# Side-chain requirements of a minibinder directed at RipA

The target is the HTH-type transcriptional regulator RipA from Actinomycetes, and the binder is a miniprotein of 69 residues.

Target sequence: MAGRDRPRVQLRRDPGGEAGGRSPILSIDRSGAEARRTIDWHAHDEAMLLWSATATVAMSTPARDWLVPPGYGLWVPPRIVHSEKALRPGELCVVRFAPDLCPVSWPEPVGISVGSLLRELVSHLHDAEPDDPSRAHAELLVFDLLAPLPVNAIDVSMPADPRVRAIAEQIIADPGDTRDLAFWAHRTHTGVRTLSRLFARETGLSFGQWRTHVRMRAAAQHLADGRSVNATARAVGYRKPSAFIAAFRRSTGRTPGACLRVEPTTEVGR

Starting binder sequence: MITEKESKEENEREFEEAKREYESLGYDFEGEEEYSYDYADFRVFFRYGYFKQNGERYWFESSRAFRLK

In silico complex, binder last:
Amino acid sequence: MAGRDRPRVQLRRDPGGEAGGRSPILSIDRSGAEARRTIDWHAHDEAMLLWSATATVAMSTPARDWLVPPGYGLWVPPRIVHSEKALRPGELCVVRFAPDLCPVSWPEPVGISVGSLLRELVSHLHDAEPDDPSRAHAELLVFDLLAPLPVNAIDVSMPADPRVRAIAEQIIADPGDTRDLAFWAHRTHTGVRTLSRLFARETGLSFGQWRTHVRMRAAAQHLADGRSVNATARAVGYRKPSAFIAAFRRSTGRTPGACLRVEPTTEVGR
Amino acid sequence: MITEKESKEENEREFEEAKREYESLGYDFEGEEEYSYDYADFRVFFRYGYFKQNGERYWFESSRAFRLK
């Protein structure tokens, strides 16, 4: 069995059969994804968190497509039909949750910001013995660290062309960057129309649309980290909080305040 | 373009390949279950396999979804 185009069917221990189940996390699967590897349409009975350590994955559902670049994850509820395609090679991680023990019941796919603490905790759990006495505490902490991002992740493919990719990487690294496509065209010694067409062809979005979606993903993470609406707006390139709030609502269907835990105001504080 | 029957058969083939692999690793096959359901414009085929080794129980699943239109 030497297939490289999809993950193998995984054998999982059933601790709940005769001895009673204790772990809300059924499995943690780390694997390499080759470029263009596909997993055709399927489903499973458990919820899962797919996140990319170094790969970029496109995940499709009947309702919409999702882009999962490094540092981000996608929560997929039980029985949702989906398919996966690795757009860039690298490492993936899939965490699957026991249906009867998982405390999370989000009914729709949800983007997750996978910070360093969550990443290292999942790595620890992957390497730990199944009966390690500290495992239960680590598993509970995973659920505390799951911080939802807005559901409206749009297909934001990382481009292949080196010039376009360099721009995309800069915007991902600094979502507050306000430099327009003309600036980038000049820097790469490329015509503005040529760069615009390359960006649209390789990402499926105009530069402005693509940047907006990157900004909204970063904003959701800032809000989940407890930053104020005003600070978040500035960090992602909006001078006026009201413009940020409108864009965030349009992108996610929720106000920034609805994404905060409890403390910050849901309105512009001016 | 594959048919619904071909999609179901492909899921069965993947299941059988995995079953043989785990049997070769010393797991004792105890049984299987299958079912299907519809989701949006897809039909989903599930097949579950159950194994035992050294008093411990194991399972795996194979699934494929076929677009009805």

All structures and binding outcomes described here are computational predictions, not measurements.

The site consists mostly of loops. The starting binder's third strand forms backbone hydrogen bonds with target R12, D14 and W41, while aromatic side chains gather around target L11. The first and second strands meet target H44 and D45 and a largely nonpolar patch comprising W41, P62, I80 and V81. Each variant introduces binder mutations into the best design so far, termed the incumbent.

## 1. F60Y and S63K

Following F60Y and S63K, the complex shows greatly impaired predicted binding. In the incumbent, F60 lies against target V9 and L11, and S63 hydrogen-bonds to the backbone of target A43. The variant cannot be placed reliably. A hydroxyl in a nonpolar contact or a long lysine in place of a small serine could each be responsible.

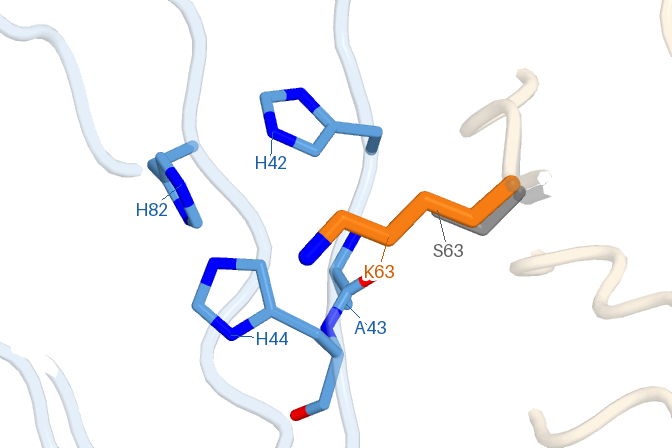
S63K with the variant laid onto the earlier pose, showing the old side chain in gray, the new in orange, and target H42, A43, H44 and H82 in blue. Here and below, any dashes link polar atoms that lie close in one sampled model; a bond that most other predictions lack is treated as absent in the text.

## 2. E33K

Under E33K, predicted affinity holds roughly steady. Neither side chain at this first-strand position engages the target consistently, although binder W59 gains a contact with target L26. The starting design remains the incumbent.

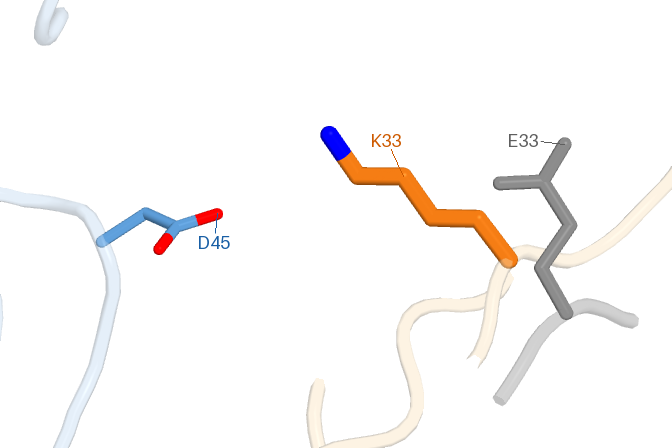
E33K shown with target D45.

## 3. N11S and Y39Q

All told, the N11S/Y39Q variant is predicted to bind more strongly. In the first strand, binder Y39 rests on target P62, I80 and V81. Glutamine still touches P62 and V81 and adds hydrogen bonds to the target backbone at R79 and V81. Binder R64 also gains a bond to the backbone of target W41.

Helix position 11 makes no stable contact in either form, so the glutamine amide is the likelier cause, though it is not tested alone. This variant becomes the incumbent.

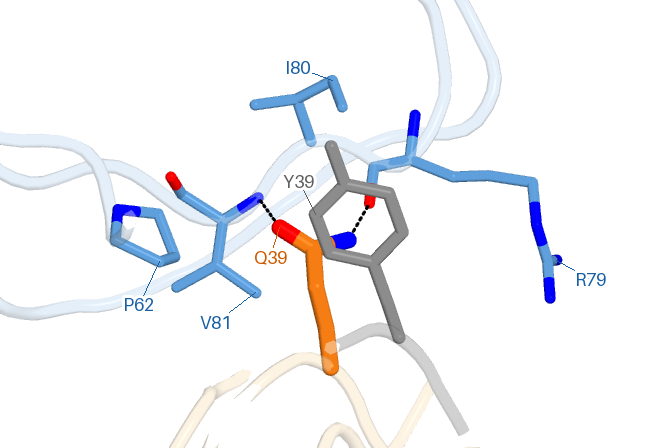
Y39Q with target P62, R79, I80 and V81.

## 4. E33K and R57K

Following E33K and R57K, the modelled complex shows impaired binding. Binder position 33 stays free of stable contacts, and K57 preserves the third strand's backbone bond to target D14. Elsewhere, binder R64 loses its salt bridge and packing with target D40, and binder F46 leaves target D45. These indirect losses may explain the decline but cannot be assigned to either mutation, and the pair is discarded.

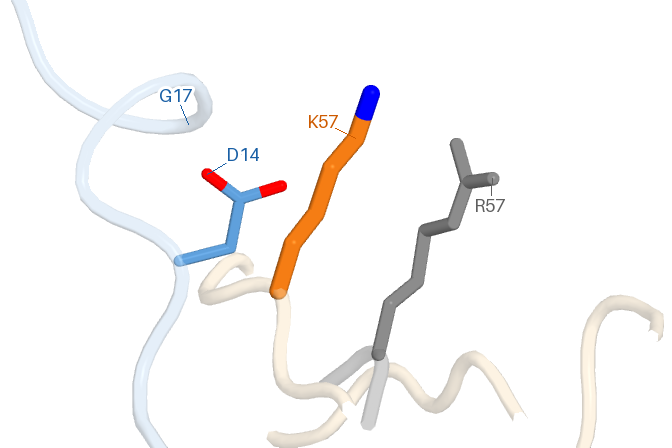
R57K with target D14 and G17.

## 5. Y22F and F46R

Under Y22F and F46R, predicted affinity goes down. In the binder helix, F22 contacts target V9 and L11 but lacks the hydroxyl that bonds to the L11 backbone. In the second strand, R46 trades packing across target A43, H44, D45 and R79 for a salt bridge to D45, bringing its charge close to the positive R79.

Binder Y35 and Y37 also lose hydrogen bonds to the target. The new ion pair apparently fails to offset these combined costs, and the incumbent stands.

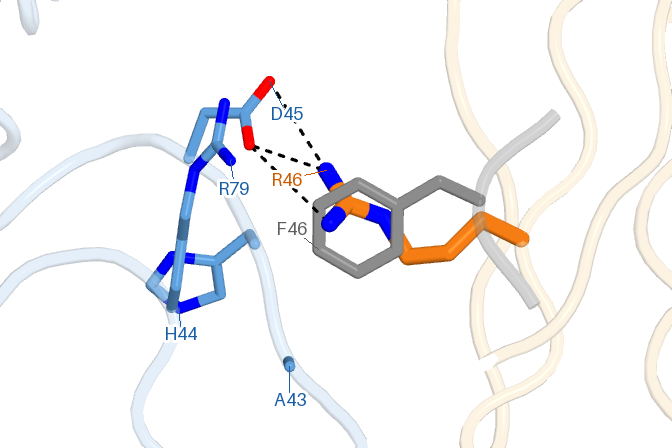
F46R with target A43, H44, D45 and R79.

## 6. R64H and A65D

The R64H/A65D variant is predicted to bind far more weakly. In the incumbent's third strand, R64 pairs with target D40, while A65 bonds to the backbone of target W41 and nestles against W41, H42 and V81. No dependable pose emerges for the variant. Histidine probably cannot sustain the salt bridge, and aspartate would put a charge into largely nonpolar surroundings.

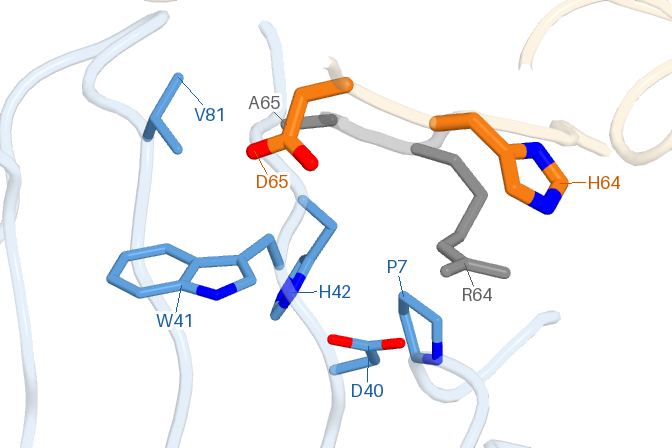
R64H and A65D laid onto the earlier pose, with target P7, D40, W41, H42 and V81.

## 7. E56V and Y58G

Following E56V and Y58G, predicted binding is severely impaired. Valine removes the third strand's salt bridge to target R13, and glycine reduces aromatic packing across target L11, R12 and R13 to a marginal contact with R12. Binder Y22 and F51 also lose interactions with target L11. This segment appears to need side-chain support as well as backbone pairing.

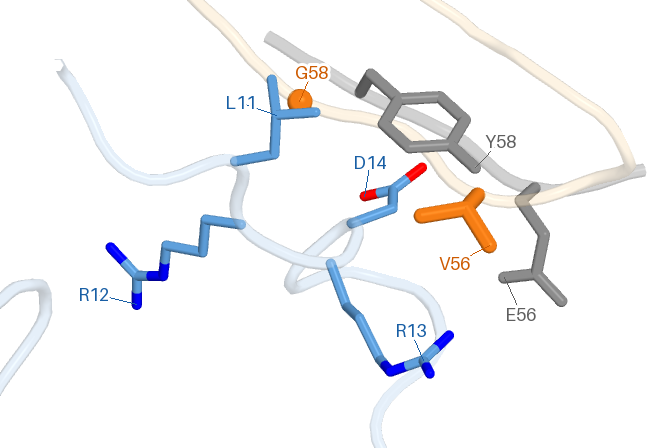
E56V and Y58G with target L11, R12, R13 and D14.

## 8. W59Y and S63L

Under W59Y and S63L, computed affinity falls sharply. Binder W59 bonds to the backbone of target R12 and covers R12 and D14. Tyrosine offers a smaller ring, while leucine cannot reproduce the serine's hydrogen bond to target A43. The variant's placement is too uncertain to show which matters more.

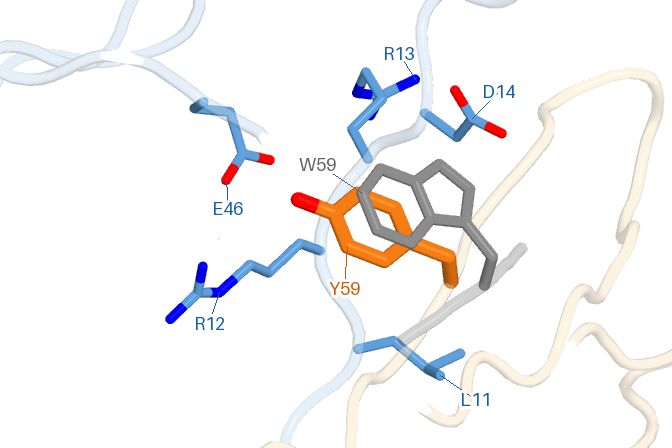
W59Y with target L11, R12, R13, D14 and E46.

## 9. E34S and R57K

All told, the E34S/R57K variant is expected to bind more strongly. First-strand position 34 has no persistent target contact before or after, and binder K57 keeps the backbone bond to target D14. The contacts do not explain the gain, and R57K also appears in the weaker variant 4. Both mutations pass into the new incumbent.

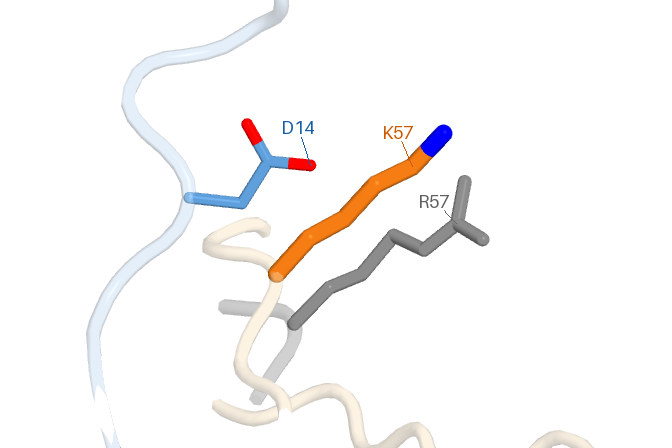
R57K with target D14.

## 10. E33K

Following E33K in this incumbent, the complex shows greatly impaired predicted binding. The glutamate has no stable partner, and the lysine only grazes target D45. Binder Y48 gains contacts with that aspartate, but binder E14 and E17 lose target R6, and binder R64 loses target P7.

The same mutation is roughly neutral in variant 2, so its effect seems to depend on the surrounding sequence, perhaps through a shift in how the binder sits.

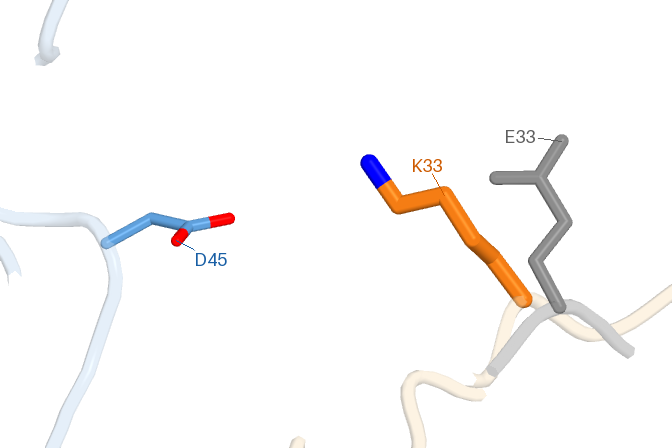
E33K shown with target D45.

## 11. E61F and A65G

Under E61F and A65G, predicted affinity drops steeply. Binder E61 lies near the like-charged target E46, yet the variant lacking this charge has no reliable pose. Phenylalanine may be too bulky for this polar region. Glycine, meanwhile, removes the methyl group that meets target W41 and V81 and may loosen the third strand.

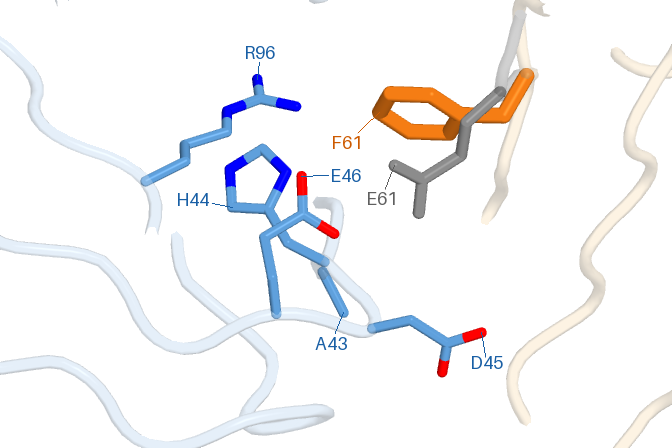
E61F laid onto the earlier pose, with target A43, H44, D45, E46 and R96.

## 12. F46M

The F46M variant is predicted to bind more strongly. Methionine retains packing on target A43 and H44 while giving up D45, and binder E61 gains a hydrogen bond to target H44. A flexible, uncharged side chain plausibly fits this loop better than a rigid ring, without the repulsion that arginine risks near target R79. This variant becomes the incumbent.

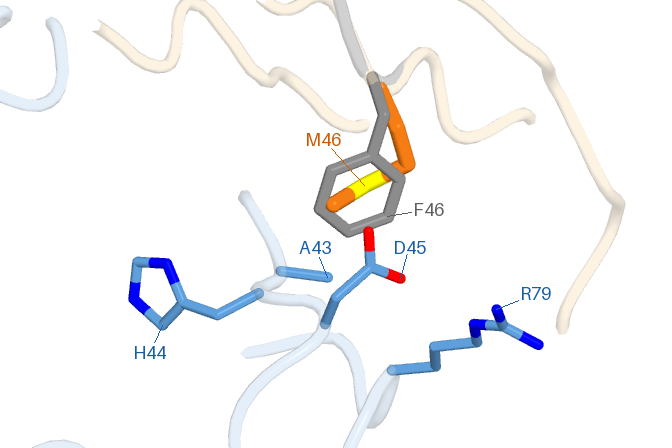
F46M with target A43, H44, D45 and R79.

## 13. E17Q

Following E17Q, the modelled complex shows essentially unchanged binding. This helix position loses its salt bridge to target R6 and keeps only a glancing contact. Binder E14 forms a salt bridge to the same arginine, which probably compensates. The incumbent retains E17.

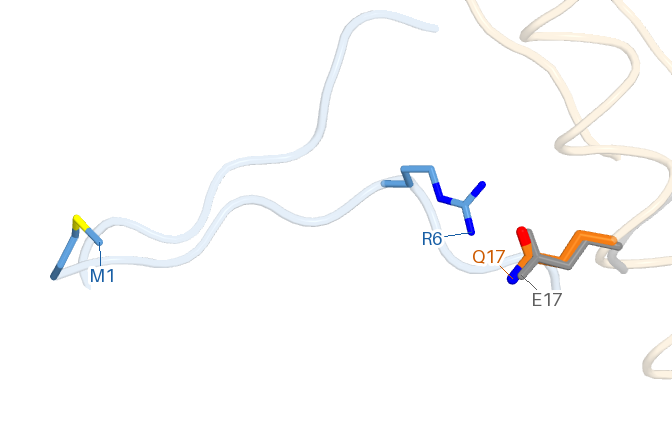
E17Q with target M1 and R6.

## 14. Q39T and F42Y

Under Q39T and F42Y, predicted affinity goes down sharply. In the incumbent, Q39 bonds to the target backbone at R79 and V81, and second-strand F42 sits against target W41, P62 and V81. The variant has no well-defined pose. Threonine may be too short for those bonds, and the tyrosine hydroxyl may suit the nonpolar patch poorly.

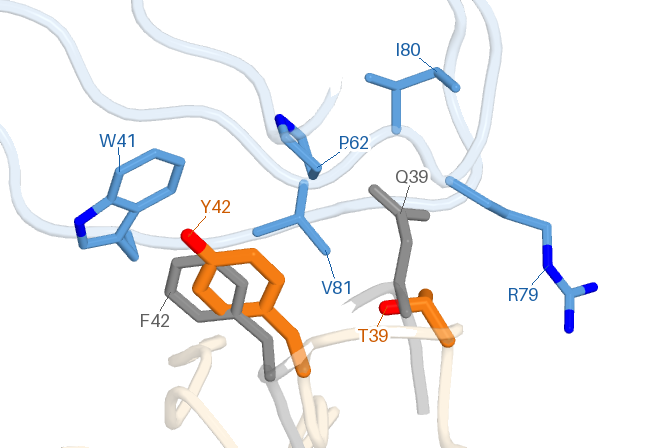
Q39T and F42Y with target W41, P62, R79, I80 and V81.

## 15. Q39T and K57R

All told, the Q39T/K57R variant is predicted to bind far more weakly. Binder T39 loses the glutamine's hydrogen bonds and scarcely reaches target V81, while the adjacent binder A40 leaves target P62. Binder R57 keeps its backbone bond to target D14 and adds packing on target G17 and E18. Since earlier incumbents accommodate this arginine, threonine is the more probable cause.

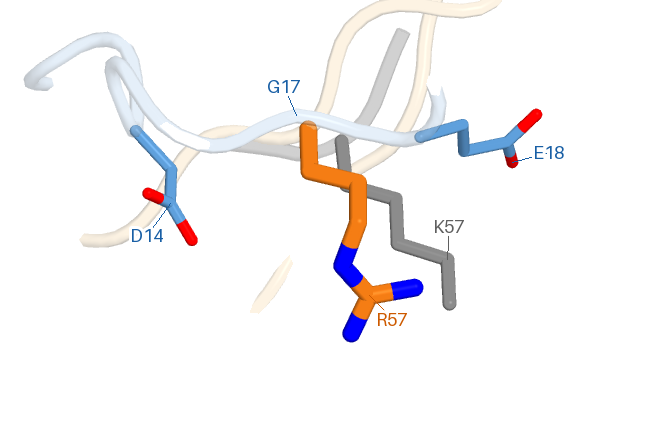
K57R with the old binder laid onto the new pose, alongside target D14, G17 and E18.

## 16. Y37E and A65T

Following Y37E and A65T, computed binding is severely impaired. First-strand Y37 lies along target R79 and hydrogen-bonds to its backbone. Glutamate could attract that arginine but lacks the ring and the hydroxyl donor, and a branched threonine at binder position 65 may crowd target W41 and V81. Without a trustworthy pose, both explanations are tentative.

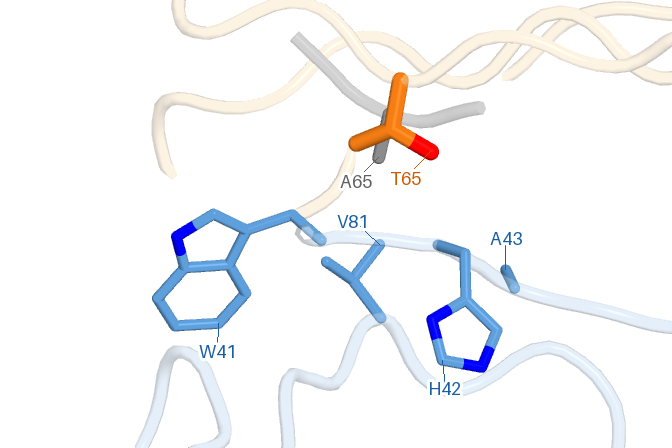
A65T with target W41, H42, A43 and V81.

## 17. Y48L

Under Y48L, predicted affinity falls steeply. The second-strand tyrosine hydrogen-bonds to target D45, which leucine only brushes. Binder E61 loses its hydrogen bond to target H44 and approaches the like-charged D45, and the binder helix loses its contacts with target R6. The tyrosine's bond may therefore help to position the wider interface. The incumbent is kept.

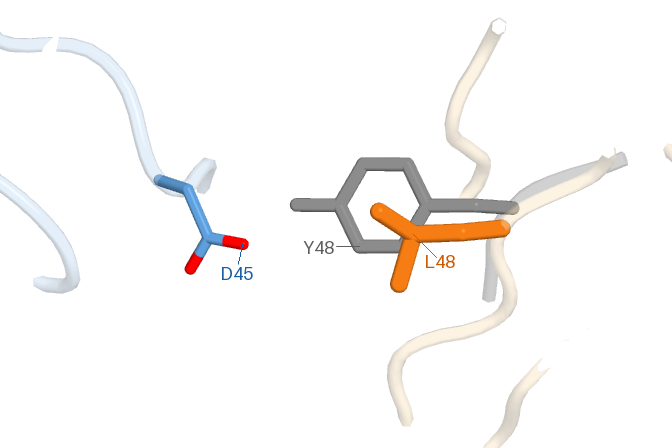
Y48L with target D45.

## The final design and what the target favors

The best design is variant 12, which carries N11S, E34S, Y39Q, F46M and R57K and is predicted to bind far more strongly than the starting design, with a confidently modelled interface.

Final binder sequence: MITEKESKEESEREFEEAKREYESLGYDFEGEESYSYDQADFRVFMRYGYFKQNGEKYWFESSRAFRLK

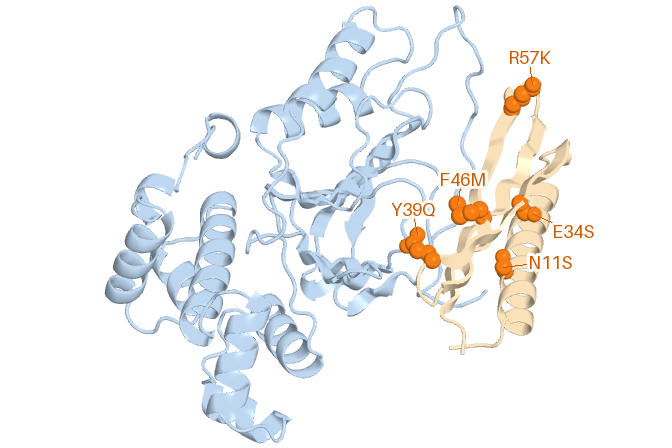
The final complex, with the target in pale blue, the binder in pale orange and side chains that differ from the start as orange spheres.

Along the target's N-terminal segment, the predictions favor backbone pairing through binder positions 57 and 59, supported by large side chains. Binder Y22, Y27, F51, Y58 and F60 surround target L11, binder W59 covers target R12, and the acidic binder E56 meets target R13.

At target residues 40 to 45, they favor a binder with tyrosine at 48 as a hydrogen-bond donor and a flexible, uncharged methionine at 46, both supported by single mutations. Paired mutations less directly support glutamate at 61, serine at 63, arginine at 64 and a compact alanine at 65. Around target P62 and R79 to V81, the favored binder offers tyrosine at 37, a nonpolar ring at 42 and a glutamine at 39 long enough to reach the target backbone.

The predictions argue against stripping hydrogen-bonding groups from the interface tyrosines, shortening binder residue 39, and adding bulk or charge at binder positions 63 and 65. They also give no support to positive charge at binder position 33 or 46, despite the nearby target D45, which appears better served by neutral donors such as binder Y35 and Y48.